# A nanobody against a DivIVA domain-containing protein

The target was a DivIVA domain-containing protein from Streptosporangiaceae.

Target sequence: MRDRHLVDDVNEPASRYAFDVVMRGYDRHLVHDLLQRVEKTLTGTANELERITPDAIRMAKLKVAFRGYHRSQVDAALLDCVRRLEKA

Starting nanobody, numbered sequentially along the chain: EVQLVESGGGLVQAGESLRLSCAASGSISGITFTGWYRQPPGKQREGVAAIDRSGITAYAESVKGRFAISKANAKNTVYLQMNSLRPEDTAVYYCKVTVGNSDYWGQGTQVTVSS

Backbone model:
Amino acid sequence: MRDRHLVDDVNEPASRYAFDVVMRGYDRHLVHDLLQRVEKTLTGTANELERITPDAIRMAKLKVAFRGYHRSQVDAALLDCVRRLEKA
Amino acid sequence: EVQLVESGGGLVQAGESLRLSCAASGSISGITFTGWYRQPPGKQREGVAAIDRSGITAYAESVKGRFAISKANAKNTVYLQMNSLRPEDTAVYYCKVTVGNSDYWGQGTQVTVSS
């Protein structure tokens, strides 16, 4: 059974992004933090310092953890985040 | 409990640079967000720059391109490089960190930019 975790279960519908937990994936807390900032920015609930830009996402360096989110899945989600922010 | 010490403020001429430092101590392992805020004379405190634990930065529009936030994780210190300073940057600058749902503030350092 795959160990799949919903990324933002507090402030967003749980099904937007979901990732497999694998060995040597991206740190789950850092991915969660980043996606939360994206959603706050898109919904207009981010304050000036919480707001995130497409370029900031492109430059982000997510650490790899022993157990973390599948890197290719996260990379695809971040690309989607960039596109969503550029349309807003 | 987190203690913050800001340093690096002072009096400078317009166009000059300053670098502020914010050294954190205490229960620092849970810090998720560190920011610089400023309170200009007679005005409310406003956000200046922030950095999260992934190293992603954000800036107030008024300082973009002039100010840069960075961190030295080994020293538990966050820096604010302030270039091309202008008189309107005059303020008391405060460091803030977030741990869980709690914010901790430093005591502030004065920056005065004369024309």
């Amino acid at each position: 059974m795959r160990d799949r975790h919903l990324v933002d279960d507090v402030n967003e519908p749980a099904s937007r992004y979901a990732f497999d937990v694998v060995m040597r994936g991206y740190d789950r807390h850092l991915v969660h933090d980043l996606l939360q900032r994206v959603e706050k920015t898109l919904t207009g609930t981010a304050n000036e310092l919480e707001r995130i830009t497409p370029d900031a996402i492109r430059m982000a360096k997510l650490k790899v953890a022993f157990r973390g989110y599948h890197r290719s899945q996260v990379d695809a989600a971040l690309l989607d985040c960039v596109r969503r922010l550029e349309k807003a | 409990e987190v203690q913050l010490v800001e340093s690096g403020g002072g009096l400078v001429q317009a166009g000059e640079s300053l670098r502020l430092s914010c050294a954190a101590s205490g229960s620092i392992s849970g810090i998720t967000f560190t920011g610089w805020y400023r309170q200009p004379p007679g005005k409310q405190r406003e956000g200046v720059a922030a950095i999260d634990r992934s190293g992603i930065t954000a800036y107030a529009e008024s300082v973009k391109g002039r100010f840069a936030i960075s961190k030295a994780n080994a020293k538990n210190t966050v820096y604010l490089q302030m270039n091309s300073l202008r008189p309107e940057d005059t303020a008391v600058y405060y460091c803030k960190v977030t741990v869980g749902n709690s914010d901790y503030w430093g005591q502030g350092t004065q920056v005065t930019v004369s024309s």

All structures and binding effects described here were computed, and none was measured.

## The CDR2 loop and neighbouring CDR1

The first design combined Arg53Tyr and Tyr59His in the nanobody's CDR2 and was predicted to bind worse than the starting sequence, which remained the template, the best design so far. Neither molecule could be placed reliably on the target, so no contact explained the loss.

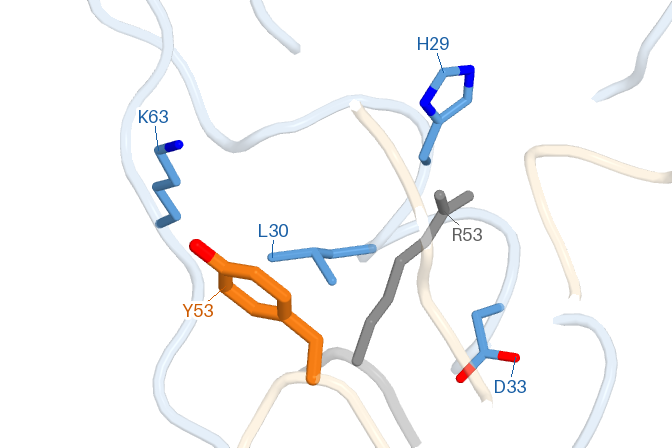
Arg53Tyr is shown with target His29, Leu30, Asp33 and Lys63, the old side chain in gray, the new one in orange and target residues in blue. The close-ups each come from a single predicted structure, whose polar contacts are dashed; some don't hold up in repeat predictions, and the text doesn't count them.

With Thr32Tyr in CDR1, predicted binding was essentially unchanged. A large aromatic ring in place of the small threonine did not by itself settle the binding position, and the substitution was not kept.

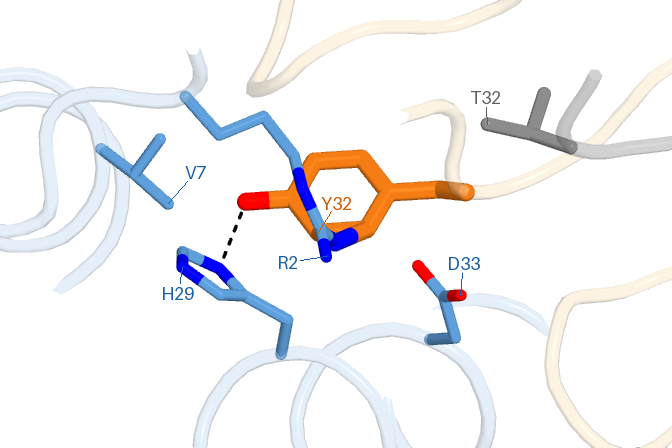
Thr32Tyr is shown with target Arg2, Val7, His29 and Asp33.

Ala58Asp in CDR2 was expected to hurt binding. It exchanged a methyl group for a negatively charged side chain, and the nanobody's placement stayed uncertain.

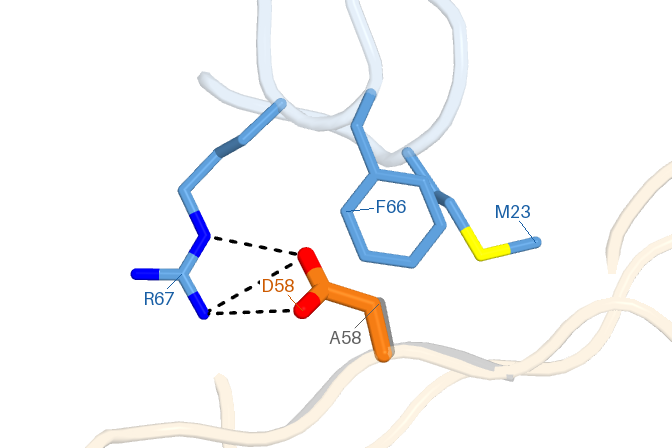
Ala58Asp is shown with target Met23, Phe66 and Arg67, the template overlaid on the new pose.

The design carrying Phe33Tyr, Ser54Asp and Ile56Val was a poorer predicted binder. It added a hydroxyl in CDR1, while CDR2 gained a charge and lost some hydrophobic bulk. No dependable contacts showed which change mattered.

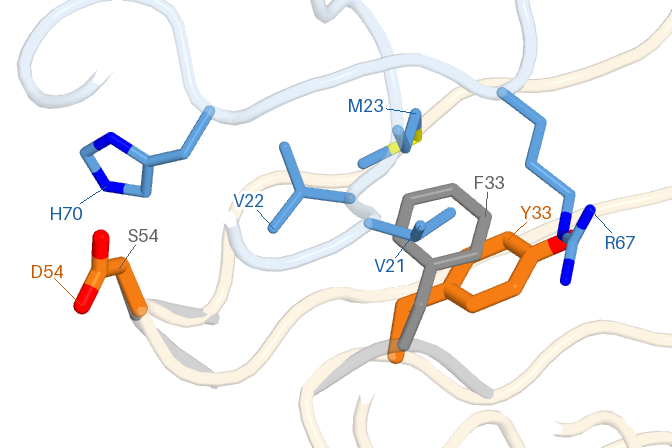
Phe33Tyr and Ser54Asp are shown with target Val21, Val22, Met23, Arg67 and His70, the template overlaid on the new pose.

Arg53His, Ala58Ser and Tyr59Asp together reduced predicted binding. They made CDR2 more negative and removed two large side chains, but the interface remained undefined.

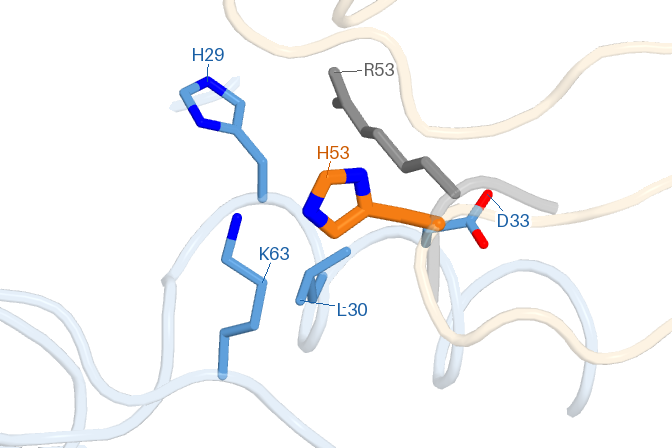
Arg53His is shown with target His29, Leu30, Asp33 and Lys63.

Pairing Ser54Asp with Tyr59Phe gave a design predicted to bind worse. Aspartate at nanobody position 54 had now appeared in two unfavorable designs, though never alone and never in a trustworthy complex.

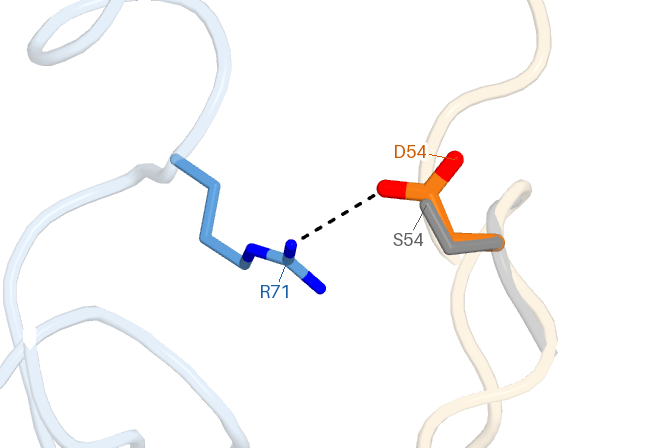
Ser54Asp is shown with target Arg71, the template overlaid on the new pose.

Phe33Met, Asp52Ser and Arg53Ser were collectively expected to hurt. A flexible side chain replaced a CDR1 ring, and CDR2 lost two adjacent charges. The contacts were too uncertain to separate these effects.

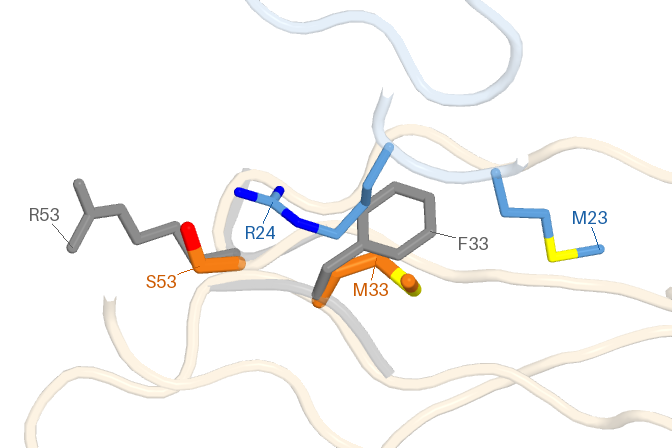
Phe33Met and Arg53Ser are shown with target Met23 and Arg24, the template overlaid on the new pose.

Ile56Phe alone made a poorer predicted binder. Extra hydrophobic bulk in the form of a rigid ring brought neither a benefit nor a clear binding position.

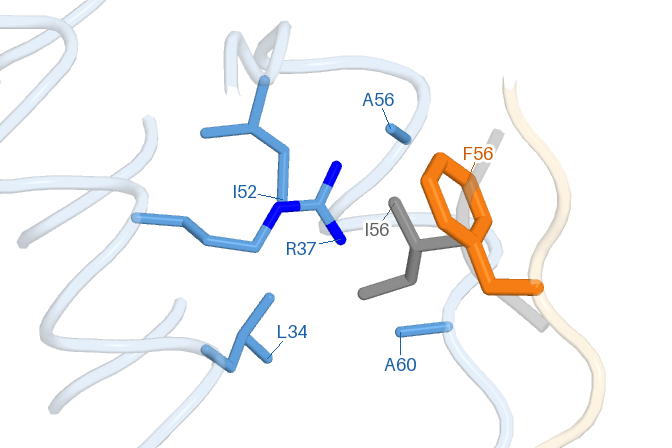
Ile56Phe is shown with target Leu34, Arg37, Ile52, Ala56 and Ala60.

Predicted binding also fell with Arg53Asn. Every design that replaced the nanobody's Arg53 had fared worse, and this one isolated the position. Its length or positive charge was probably useful, although no partner could be assigned to it.

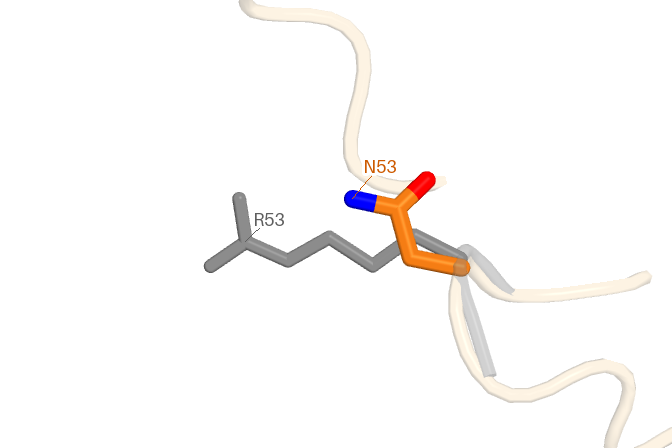
Arg53Asn is shown with the template overlaid on the new pose and no target residue close enough to draw.

A design with Ile56Asp, Thr57Val and Ala58Gly was predicted to bind worse. This stretch of CDR2 gained a charge and backbone freedom, but the unresolved interface offered no explanation.

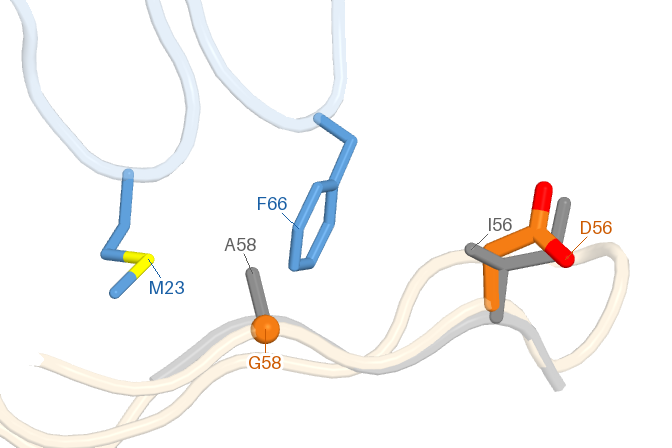
Ile56Asp and Ala58Gly are shown with target Met23 and Phe66, the template overlaid on the new pose.

Ala50Asn with Ile56Gln reduced predicted binding. Both put polar amides in place of nonpolar CDR2 side chains, and the design still lacked a credible orientation on the target.

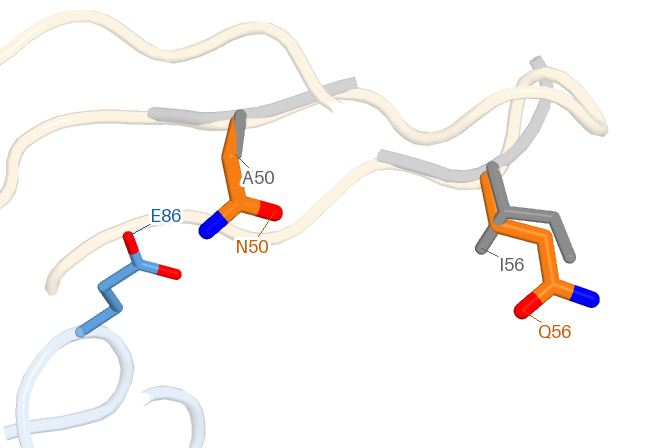
Ile56Gln and Ala50Asn are shown with target Glu86, the template overlaid on the new pose.

The combination of Thr32Ser, Ile56Lys and Ala58Asp was expected to hurt as well. It included the aspartate that had been unfavorable alone, though no reliable contacts clarified its role. The starting sequence was still the template.

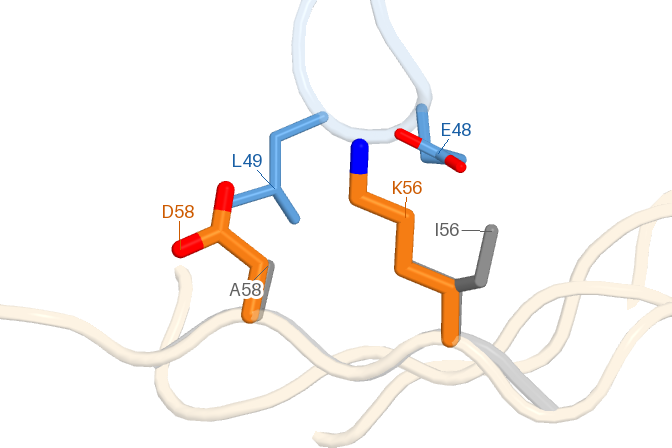
Ile56Lys and Ala58Asp are shown with target Glu48 and Leu49, the template overlaid on the new pose.

## CDR1 positions 32 and 33

Thr32Tyr together with Phe33Met was predicted to bind far better, and this design became the template. The nanobody now took up a well-defined position. Its Tyr32 lay against Asp33, Gln36 and Arg37 of a target helix and hydrogen-bonded to Glu50 in a target loop. Beside it, the nanobody's Met33 rested against target Arg37 and Glu50.

Tyrosine offers a flat face to the carbon portions of polar side chains and a hydroxyl to a carboxylate. Yet Thr32Tyr alone had made little difference, so the gain required Phe33Met, perhaps because flexible methionine fitted where a rigid ring could not. Methionine had not been enough in the earlier design that kept Thr32 and lost the nanobody's Asp52 and Arg53. Its value apparently depended on its neighbours.

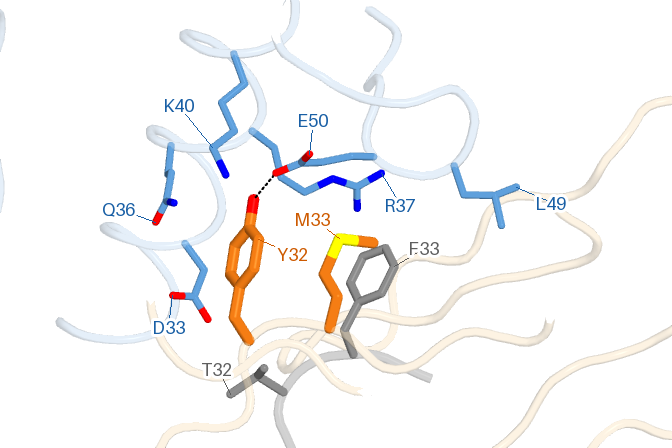
Thr32Tyr and Phe33Met are shown with target Asp33, Gln36, Arg37, Lys40, Leu49 and Glu50.

Tyr32Lys with Met33Arg gave a far poorer predicted binder and was discarded. The defined placement vanished, along with the tyrosine's hydrogen bond and the packing of both residues. Positive charges might seem to suit target Asp33 and Glu50, but target Arg37 shared this patch. Repulsion, lost packing or both could have been responsible.

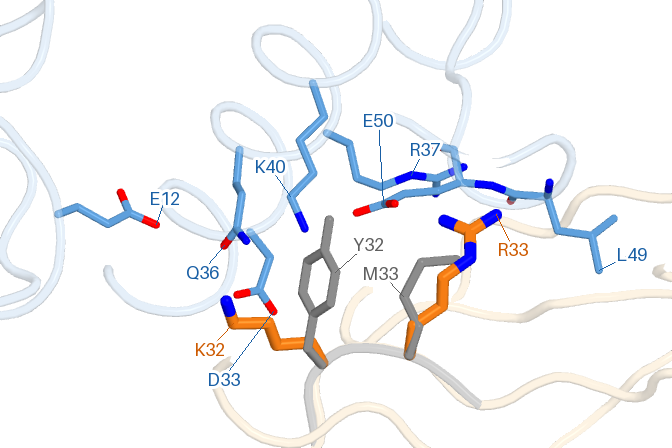
Tyr32Lys and Met33Arg are shown with target Asp33, Gln36, Arg37, Lys40 and Glu50, the variant overlaid on the template's pose.

Predicted binding was also greatly reduced by Tyr32Lys with Asp52Arg, and the template stood. The nanobody's Asp52, in CDR2, had formed a salt bridge with target Arg37, whereas the variant had no settled position. Reversing that charge plausibly turned attraction into repulsion. However, both of these designs carried Lys32, so neither isolated the cause.

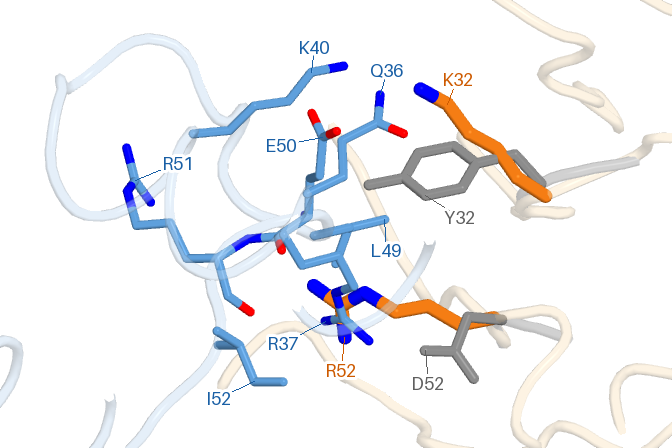
Tyr32Lys and Asp52Arg are shown with target Gln36, Arg37, Lys40, Glu50 and Arg51, the variant overlaid on the template's pose.

## CDR2 positions 54 to 58 and the other loops

Ile56Leu improved predicted binding and was carried forward. The nanobody's isoleucine had packed against target Ala60, while leucine reached both Ala60 and the target's helical Ala56. The two side chains are isomers, so the advantage probably came from shape, with leucine branching farther from the backbone. Valine, phenylalanine and the polar replacements had all appeared in poorer predicted binders, though on the starting template and mostly alongside other substitutions.

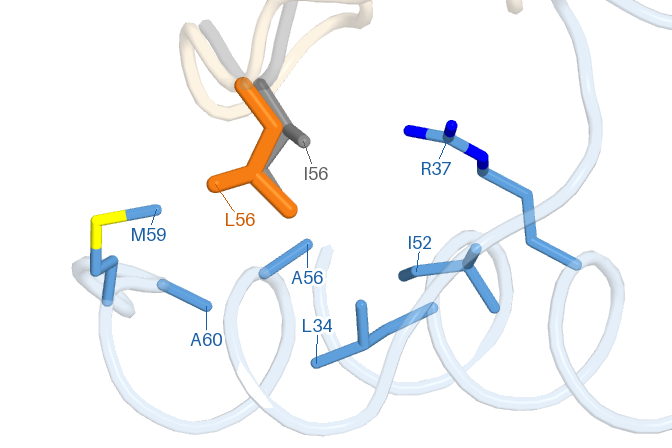
Ile56Leu is shown with target Leu34, Arg37, Ile52, Ala56, Met59 and Ala60.

The design adding Ser54Leu, Ala58Ser and Lys96Tyr was predicted to bind better and became the template. The nanobody's Ser54 had only grazed target Leu30 and Lys61, whereas Leu54 packed against target Leu30 and Leu62, a natural setting for an aliphatic side chain. At nanobody position 58, serine preserved alanine's packing against target Leu49 and added hydrogen bonds to that residue's backbone and to target Arg37. In CDR3, Lys96 had brushed target Asn47, and Tyr96 made similarly faint contact with target Leu49.

The contacts suggested that the CDR2 changes mattered most, but no design separated the three. Ala58Ser had also been part of an unfavorable combination on the starting template, so it was no guarantee of a gain.

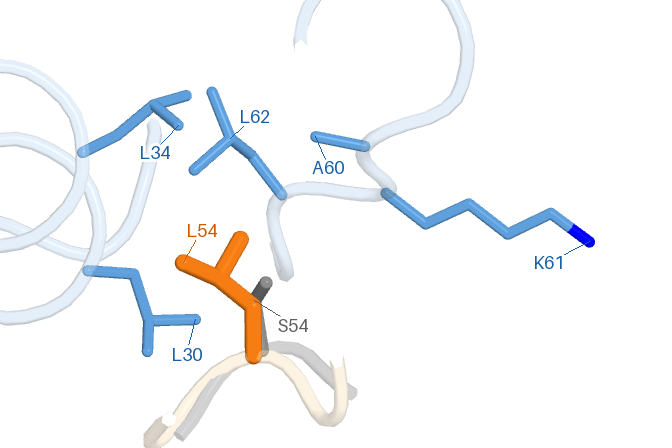
Ser54Leu is shown with target Leu30, Leu34, Ala60, Lys61 and Leu62.

Ile28Thr in CDR1 with Gly55Asp in CDR2 left predicted binding about the same, and neither was kept. Neither position engaged the target consistently before or after. Elsewhere, the nanobody's Leu54 gained packing against target Leu34, while its Arg53 lost packing against target Leu30 and its Ser58 lost the hydrogen bond to target Arg37. These shifts may have offset one another.

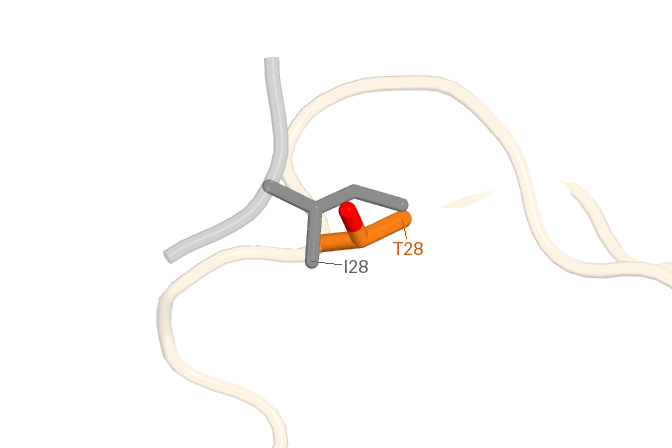
Ile28Thr is shown with no target residue close enough to draw.

## The interface as a whole

The best design carried Thr32Tyr, Phe33Met, Ser54Leu, Ile56Leu, Ala58Ser and Lys96Tyr. It was predicted to bind far better than the starting nanobody, through a confidently modelled interface.

Final sequence: EVQLVESGGGLVQAGESLRLSCAASGSISGIYMTGWYRQPPGKQREGVAAIDRLGLTSYAESVKGRFAISKANAKNTVYLQMNSLRPEDTAVYYCYVTVGNSDYWGQGTQVTVSS

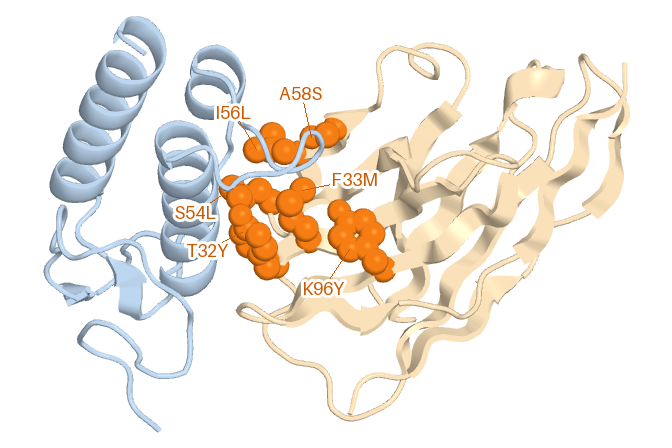
The final complex is shown with the target in pale blue, the nanobody in pale orange and the side chains that differ from the start as orange spheres.

The predictions favored a binder that surrounded target Arg37 with complementary side chains. Nanobody Tyr32 and Met33 supplied aromatic and flexible packing there, with the tyrosine also hydrogen-bonding to target Glu50. Nanobody Asp52 provided the opposing charge, and the small hydroxyl of Ser58 linked target Arg37 to the backbone of target Leu49. Nearby, nanobody Arg53 formed a salt bridge with target Asp33 and lay against target Leu30.

On the nonpolar patches, the predictions favored aliphatic side chains: nanobody Leu54 against target Leu30 and Leu62, and nanobody Leu56 against target Ala60. The nanobody's Ala50 and framework Tyr37 completed the packing around target Leu49.

The predictions argued against replacing nanobody Arg53 and against combining positive charges at nanobody position 32 and either 33 or 52. More tentatively, since the evidence came from designs with no defined interface, they disfavored aspartate at nanobody positions 54 and 58, and aromatic or polar side chains at 56.